User: An isoleucine on one of the target's strands meets this nanobody's framework, CDR2 and CDR3 all at once. The target is a ChrR-like cupin domain-containing protein from Pseudomonadota.

Target sequence: MTVYQFDESNIRWHTIEGFDHLSYFIYEVDEINKGVDLLFKFSANQKIALHRHKANYRTLVVQGELRIYRPNGELKEIRPVGSYVATDAGGEPHTEGGGDQDVVVFFSNRNVADVIYEILDDDLQPIATFGLPEFKALLKAQST

Starting nanobody: EVQLVESGGGLVQAGGSLRLSCVASGIILEGRIVAWYRQPPGNERDWVATIYLERRIYADSVKGRFTVSRDNAKNTLYLQMNSLEPEDTATYYCWDMKTDIWGQGTLVTVSS

In silico complex, binder last:
Amino acid sequence: MTVYQFDESNIRWHTIEGFDHLSYFIYEVDEINKGVDLLFKFSANQKIALHRHKANYRTLVVQGELRIYRPNGELKEIRPVGSYVATDAGGEPHTEGGGDQDVVVFFSNRNVADVIYEILDDDLQPIATFGLPEFKALLKAQST
Amino acid sequence: EVQLVESGGGLVQAGGSLRLSCVASGIILEGRIVAWYRQPPGNERDWVATIYLERRIYADSVKGRFTVSRDNAKNTLYLQMNSLEPEDTATYYCWDMKTDIWGQGTLVTVSS
């Protein structure tokens, strides 16, 4: 039986100080068409910072399984490898992470007006934001 | 052995100003997500302001009156509070997101 494994050998993973359990690799920041395409890797059995999506986005799980949780920590959804989901901006806050192994997910953020992600504290206050300028800076740092 | 130590609190009349400091040791503040929170007497802790790289964001209740900043040479986070109101009375804390470490707090009392 052939075991599927996403080949990460040509992916140079990067991290963001303060954001545990998350690595990224940005493919494109499109300032003209207002989009960001990237991979996220989320750690096995962990949860990243609580957040809300402020832009339309698509996800494709390329390795492992994506576990999505409500703000109170309850498991909401599991997306196995190969899952493609289209989501509009303005959904409920959530967090996510890997299953028994790290998960790799392709994210395509589209129709970005200003903010792509709001990072939230436990009281749902937006304590940090990421939009096109932030991803442009991350992409520039990545190319070194 | 990461420590955050707030200072600069005190009694001030409404309309006045104070500058709070948060000195960090065991971590370098540059490049981190660091925030100010406050806890009014008898109430829960509320977010006030965050600094991350060149971005500064604020709770609606303090926009235009408070300014967060960082002095990397001194490894210190500041909160400049202007046009203070009695509702700003609280213990103010600094917080580092990565370590989830809080300072011990500094009390600000705004008298009417």

What surrounds that isoleucine?

Model: Every structure and outcome here is a computational prediction, with no binding measured. Numbering runs sequentially along each chain, without an antibody scheme.

That residue is the target's Ile127, whose strand continues through Ala128, Thr129 and Phe130. The site also includes a loop carrying Glu17, Gly18 and Phe19, and a helix bearing Glu134 and Leu138. Each nanobody mutant is compared with the template, the best design so far.

User: What happens with tyrosine 52 to tryptophan? This CDR2 tyrosine rests against the target's Phe130.

Model: The mutant outperforms the starting design in silico by a wide margin and becomes the template. Trp52 keeps the Phe130 contact and reaches the target's Glu134, while the binder's Ile33 gains contact with target Ala128. The larger ring probably covers more of the surface.

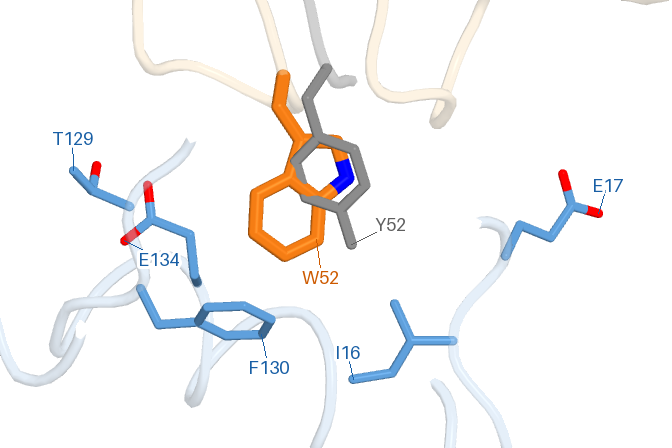
Tyrosine 52 to tryptophan near target Phe130 and Glu134, with the old side chain gray, the new one orange and target residues blue. These views use one predicted model apiece and draw its polar contacts as dashes; some don't hold up in repeat predictions, and the text doesn't count them.

User: How about leucine 53 to phenylalanine with lysine 98 to glutamate? The CDR2 leucine touches target Glu134, and the CDR3 lysine lies along target Glu17 and Gly18.

Model: Computed binding goes down sharply, and no reliable docking arrangement emerges. An acid near Glu17 or a bulky ring by the helix could be responsible, but the pair cannot tell us which.

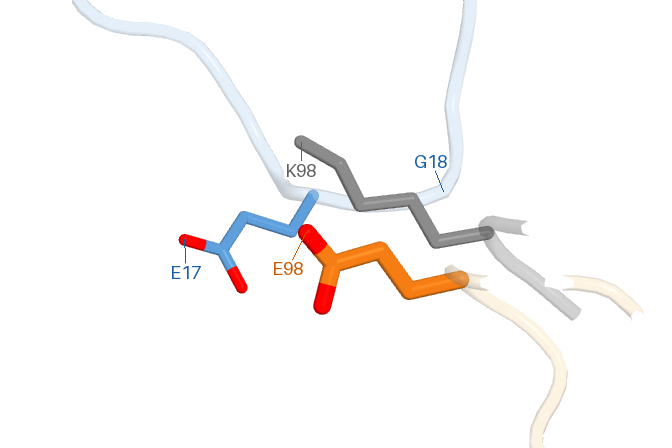
Lysine 98 to glutamate beside target Glu17 and Gly18.

User: And arginine 32 to phenylalanine with isoleucine 57 to methionine? The CDR1 arginine forms a salt bridge with target Glu17, and the CDR2 isoleucine covers target Ile127 through Thr129.

Model: This pair is predicted to destabilize the complex greatly. Phe32 still touches Glu17 but cannot pair with its charge, while Met57 extends its contacts to target Pro126. The lost salt bridge is a plausible cause, though the methionine may contribute.

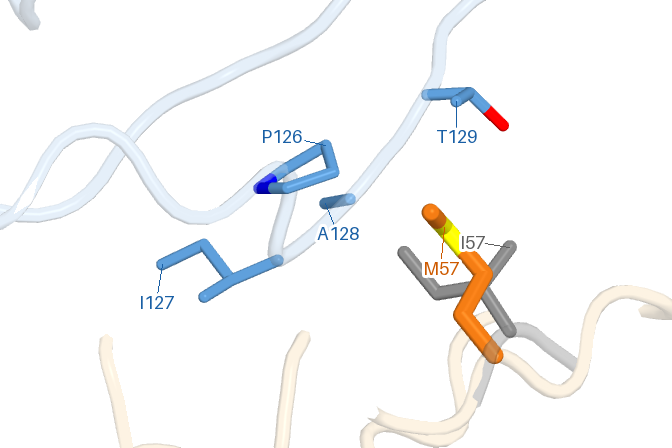
Isoleucine 57 to methionine along target Pro126, Ile127, Ala128 and Thr129.

User: What about lysine 98 to glutamate alone, at that spot against target Glu17 and Gly18?

Model: It underperforms badly in silico. Glu98 touches the same residues but brings a negative charge close to Glu17, so repulsion is likely. This mutation could therefore explain much of the earlier pair's decline.

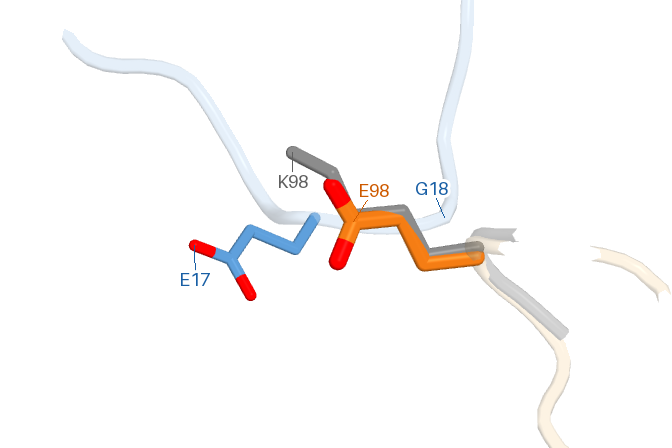
Lysine 98 to glutamate, shown with target Glu17 and Gly18.

User: Then lysine 98 to arginine, with a different positive group facing target Glu17 and Gly18?

Model: Computed binding goes down steeply here too. Arg98 retains both neighbors, but the binder's Met97 loses contact with Gly18. Positive charge alone seems insufficient, and arginine's broad tip may fit this loop less well than lysine's small amine.

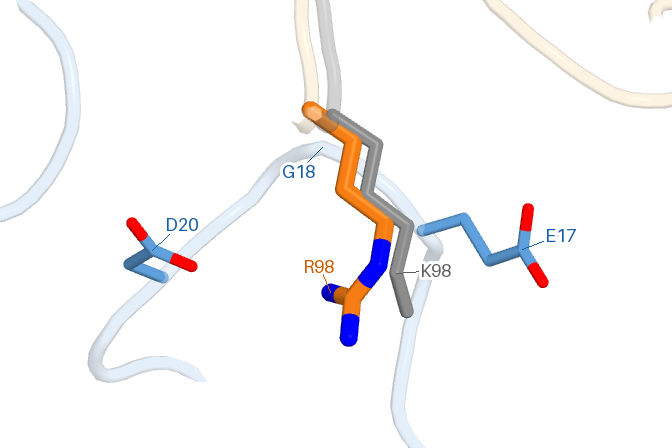
Lysine 98 to arginine near target Glu17, Gly18 and Asp20.

User: What does arginine 55 to leucine do? This CDR2 arginine forms salt bridges with target Asp114 and Glu134 and hydrogen-bonds to target Thr129.

Model: The mutation is predicted to destabilize the complex severely, leaving the nanobody's placement uncertain. Leucine's side chain offers neither charge nor hydrogen bonds, which probably leaves that acidic patch without a partner.

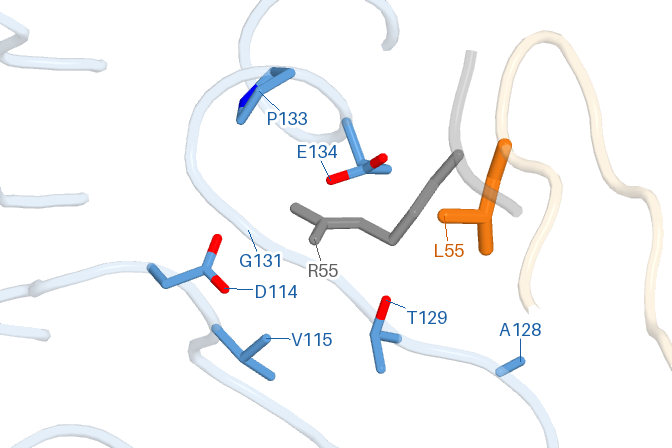
Arginine 55 to leucine among target Asp114, Thr129 and Glu134.

User: And leucine 53 to tyrosine, where the leucine leans on target Glu134?

Model: The mutant underperforms the template by a long way in silico. Tyr53 makes no consistent contact with the target, although the binder's Arg55 gains packing against target Thr129. A rigid ring may be unable to settle against the helix, which could also apply to the earlier phenylalanine.

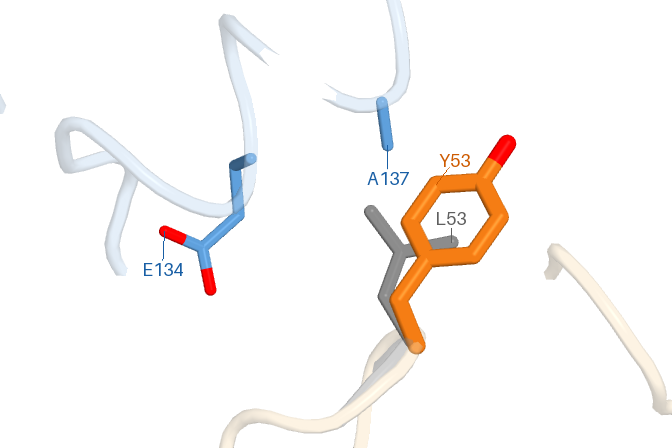
Leucine 53 to tyrosine beside target Glu134 and Ala137.

User: Suppose we change arginine 32 to glutamate, at the salt bridge with target Glu17?

Model: Computed binding goes down a great deal. Glu32 puts an acid next to an acid, and the binder's Met97 slips off target Gly18. Together with the phenylalanine mutant, this suggests that Glu17 favors a positive partner here.

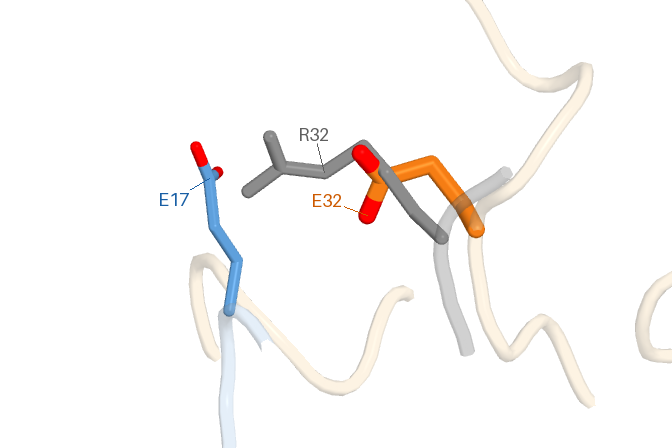
Arginine 32 to glutamate opposite target Glu17.

User: What of tryptophan 52 to valine with arginine 55 to lysine? The tryptophan touches target Phe130 and Glu134, and the arginine links target Asp114, Thr129 and Glu134.

Model: Together they are predicted to destabilize the complex heavily, and no dependable binding geometry appears. Valine has much less surface than tryptophan, and lysine keeps the charge but lacks arginine's spread of hydrogen-bond donors. Either loss could matter.

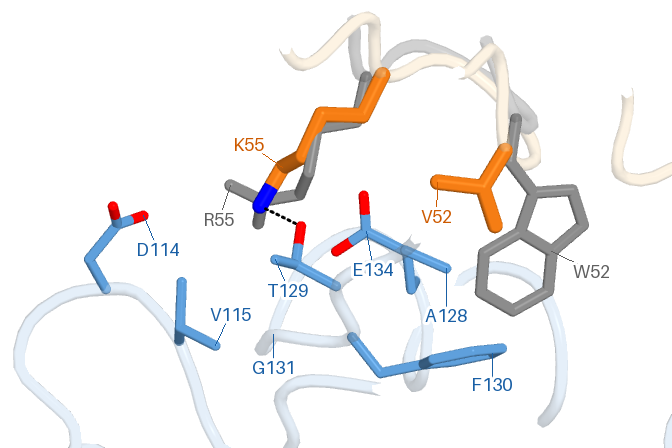
Tryptophan 52 to valine and arginine 55 to lysine near target Asp114, Thr129, Phe130 and Glu134.

User: How does threonine 50 to leucine fare? This CDR2 threonine sits against target Ile127 and hydrogen-bonds to its backbone.

Model: It underperforms drastically in silico, with no well-defined placement on the target. Leucine lacks the hydroxyl and adds bulk, so it probably gives up the hydrogen bond and may crowd the strand.

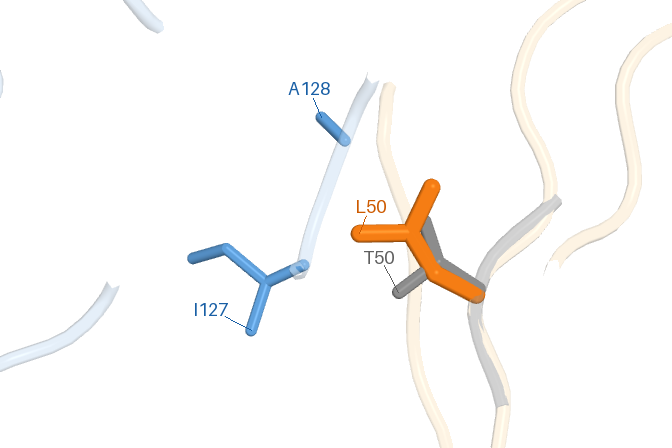
Threonine 50 to leucine by target Ile127 and Ala128, with the mutant superimposed on the template's pose.

User: What about isoleucine 33 to leucine with leucine 53 to methionine? The CDR1 isoleucine contacts target Phe19 and Ala128, and the leucine contacts target Glu134.

Model: Computed binding goes up, and this mutant becomes the template. Leu33 keeps the same partners, Met53 adds target Leu138 to its Glu134 contact, and the binder's Trp52 now meets Phe19. Methionine's flexible, nonpolar chain may follow the helix well, but neither mutation can be credited alone.

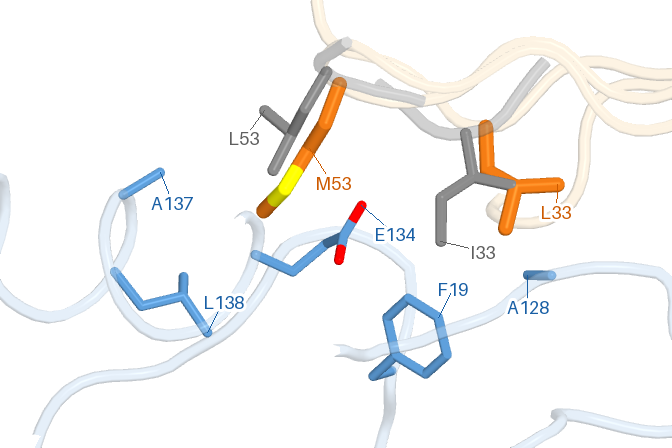
Isoleucine 33 to leucine and leucine 53 to methionine with target Phe19, Ala128, Glu134 and Leu138.

User: From there, leucine 33 to phenylalanine, still facing target Phe19 and Ala128?

Model: That is predicted to destabilize the complex substantially. Phe33 keeps those contacts and reaches target Ile127, but the binder's Trp95 loses its own contact with Ile127. The ring seems to displace a useful neighbor.

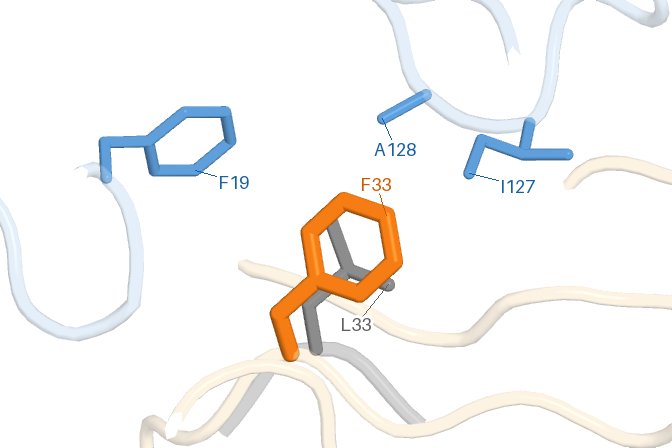
Leucine 33 to phenylalanine among target Phe19, Ile127 and Ala128.

User: And arginine 55 to asparagine, replacing the side chain that ties together target Asp114, Thr129 and Glu134?

Model: The mutant underperforms in silico, though less drastically than the leucine did on its template. Asn55 hydrogen-bonds to Glu134 and to Thr129, including its backbone, but the salt bridges disappear. Elsewhere, the binder's Arg32 gains packing against target Glu17. Neutral hydrogen bonds appear to replace only part of what arginine provides.

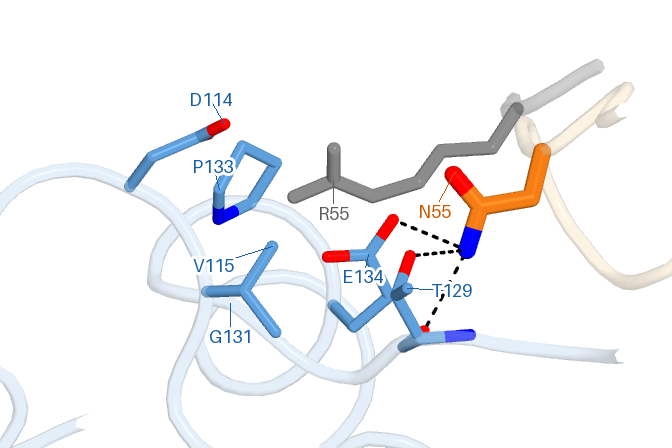
Arginine 55 to asparagine near target Asp114, Thr129 and Glu134.

User: What happens with methionine 53 to lysine? The methionine lies against target Glu134 and Leu138.

Model: Computed binding goes down markedly, and the docking becomes unreliable, so no contacts can explain the drop. Although Glu134 might attract a lysine, a charged tip may suit the nonpolar Leu138 poorly.

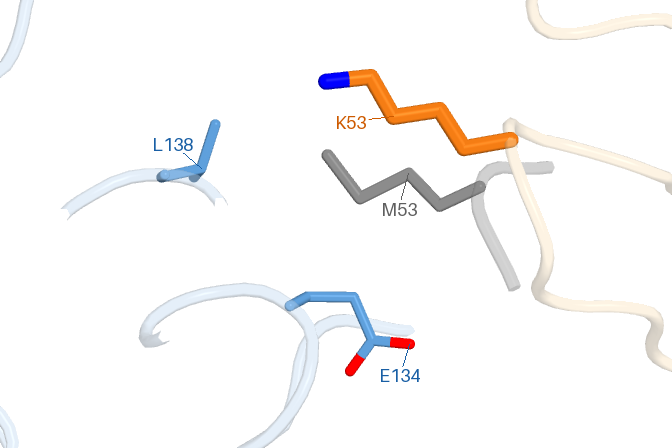
Methionine 53 to lysine beside target Glu134 and Leu138.

User: How about leucine 33 to asparagine with threonine 50 to alanine? The leucine touches target Phe19 and Ala128, and the threonine holds target Ile127 through packing and a backbone hydrogen bond.

Model: A large destabilization of the complex is predicted. Neither new side chain keeps a stable target contact, and the binder's Arg32, Tyr37 and Trp95 lose their links to target Glu17, Asp121 and Ile127, respectively. Its Trp52 picks up target Ala128 and Thr129, and its Asp60 gains a backbone hydrogen bond with target Gln125. The nanobody probably shifts after losing central contacts, though the mutations' separate effects are unknown.

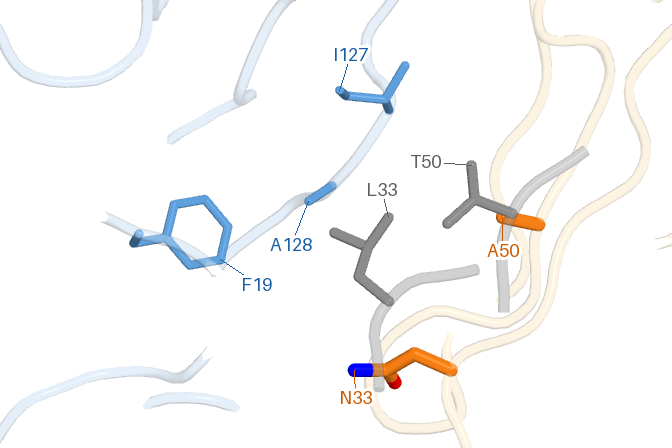
Leucine 33 to asparagine and threonine 50 to alanine near target Phe19, Ile127 and Ala128.

User: And methionine 97 to arginine? This CDR3 methionine rests on target Phe19.

Model: It outperforms the template in silico and takes its place. Arg97 keeps the Phe19 contact, lies against target Gly18 and hydrogen-bonds to that glycine's backbone. Its long chain likely preserves the packing while its polar tip adds a bond that methionine's side chain cannot donate.

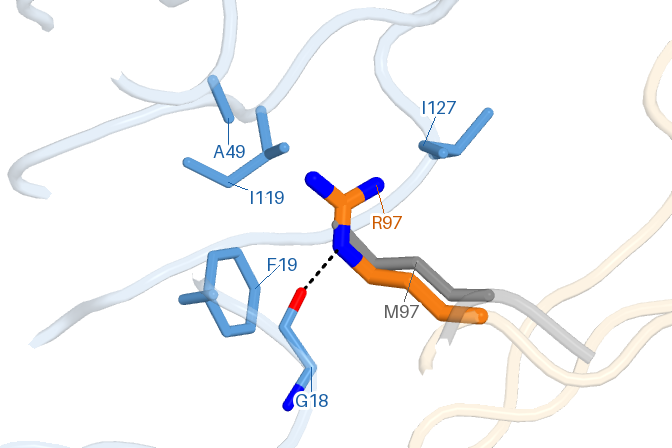
Methionine 97 to arginine beside target Gly18 and Phe19.

User: Which design comes out best, and what does this target want from a binder?

Model: The best carries isoleucine 33 to leucine, tyrosine 52 to tryptophan, leucine 53 to methionine and methionine 97 to arginine. It far outperforms the starting design in silico, with a confidently predicted interface.

Final nanobody: EVQLVESGGGLVQAGGSLRLSCVASGIILEGRLVAWYRQPPGNERDWVATIWMERRIYADSVKGRFTVSRDNAKNTLYLQMNSLEPEDTATYYCWDRKTDIWGQGTLVTVSS

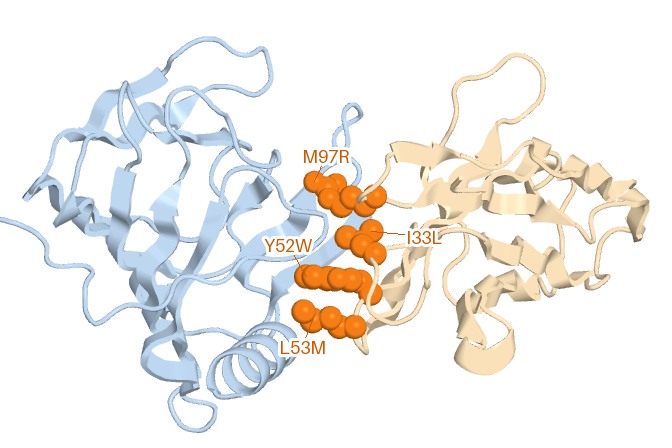
The whole final complex, with the target pale blue, the binder pale orange and side chains that differ from the start as orange spheres.

The predictions favor a closely fitted, mostly nonpolar center. Around target Ile127, the binder uses Trp47, Ile57, Trp95 and the small Thr50, whose hydroxyl can bond to the backbone. The binder's Tyr37 hydrogen-bonds to target Asp121, though it, Trp47 and Trp95 are never varied. Binder position 33 suits a medium aliphatic side chain against target Phe19 and Ala128, position 52 a large aromatic against target Ile16, Phe19 and Phe130, and position 53 a flexible nonpolar chain toward target Leu138.

Around that center, they favor particular positive side chains on the binder: Arg55 for target Asp114 and Glu134, Arg32 and Lys98 for target Glu17, and Arg97 for the backbone of target Gly18.

They argue against acids at binder positions 32 and 98, rings at 33 and 53, leucine at 50 and neutral replacements at 55. Positive charge needs the right shape and place, since lysine at 53 and arginine at 98 both lower computed binding sharply.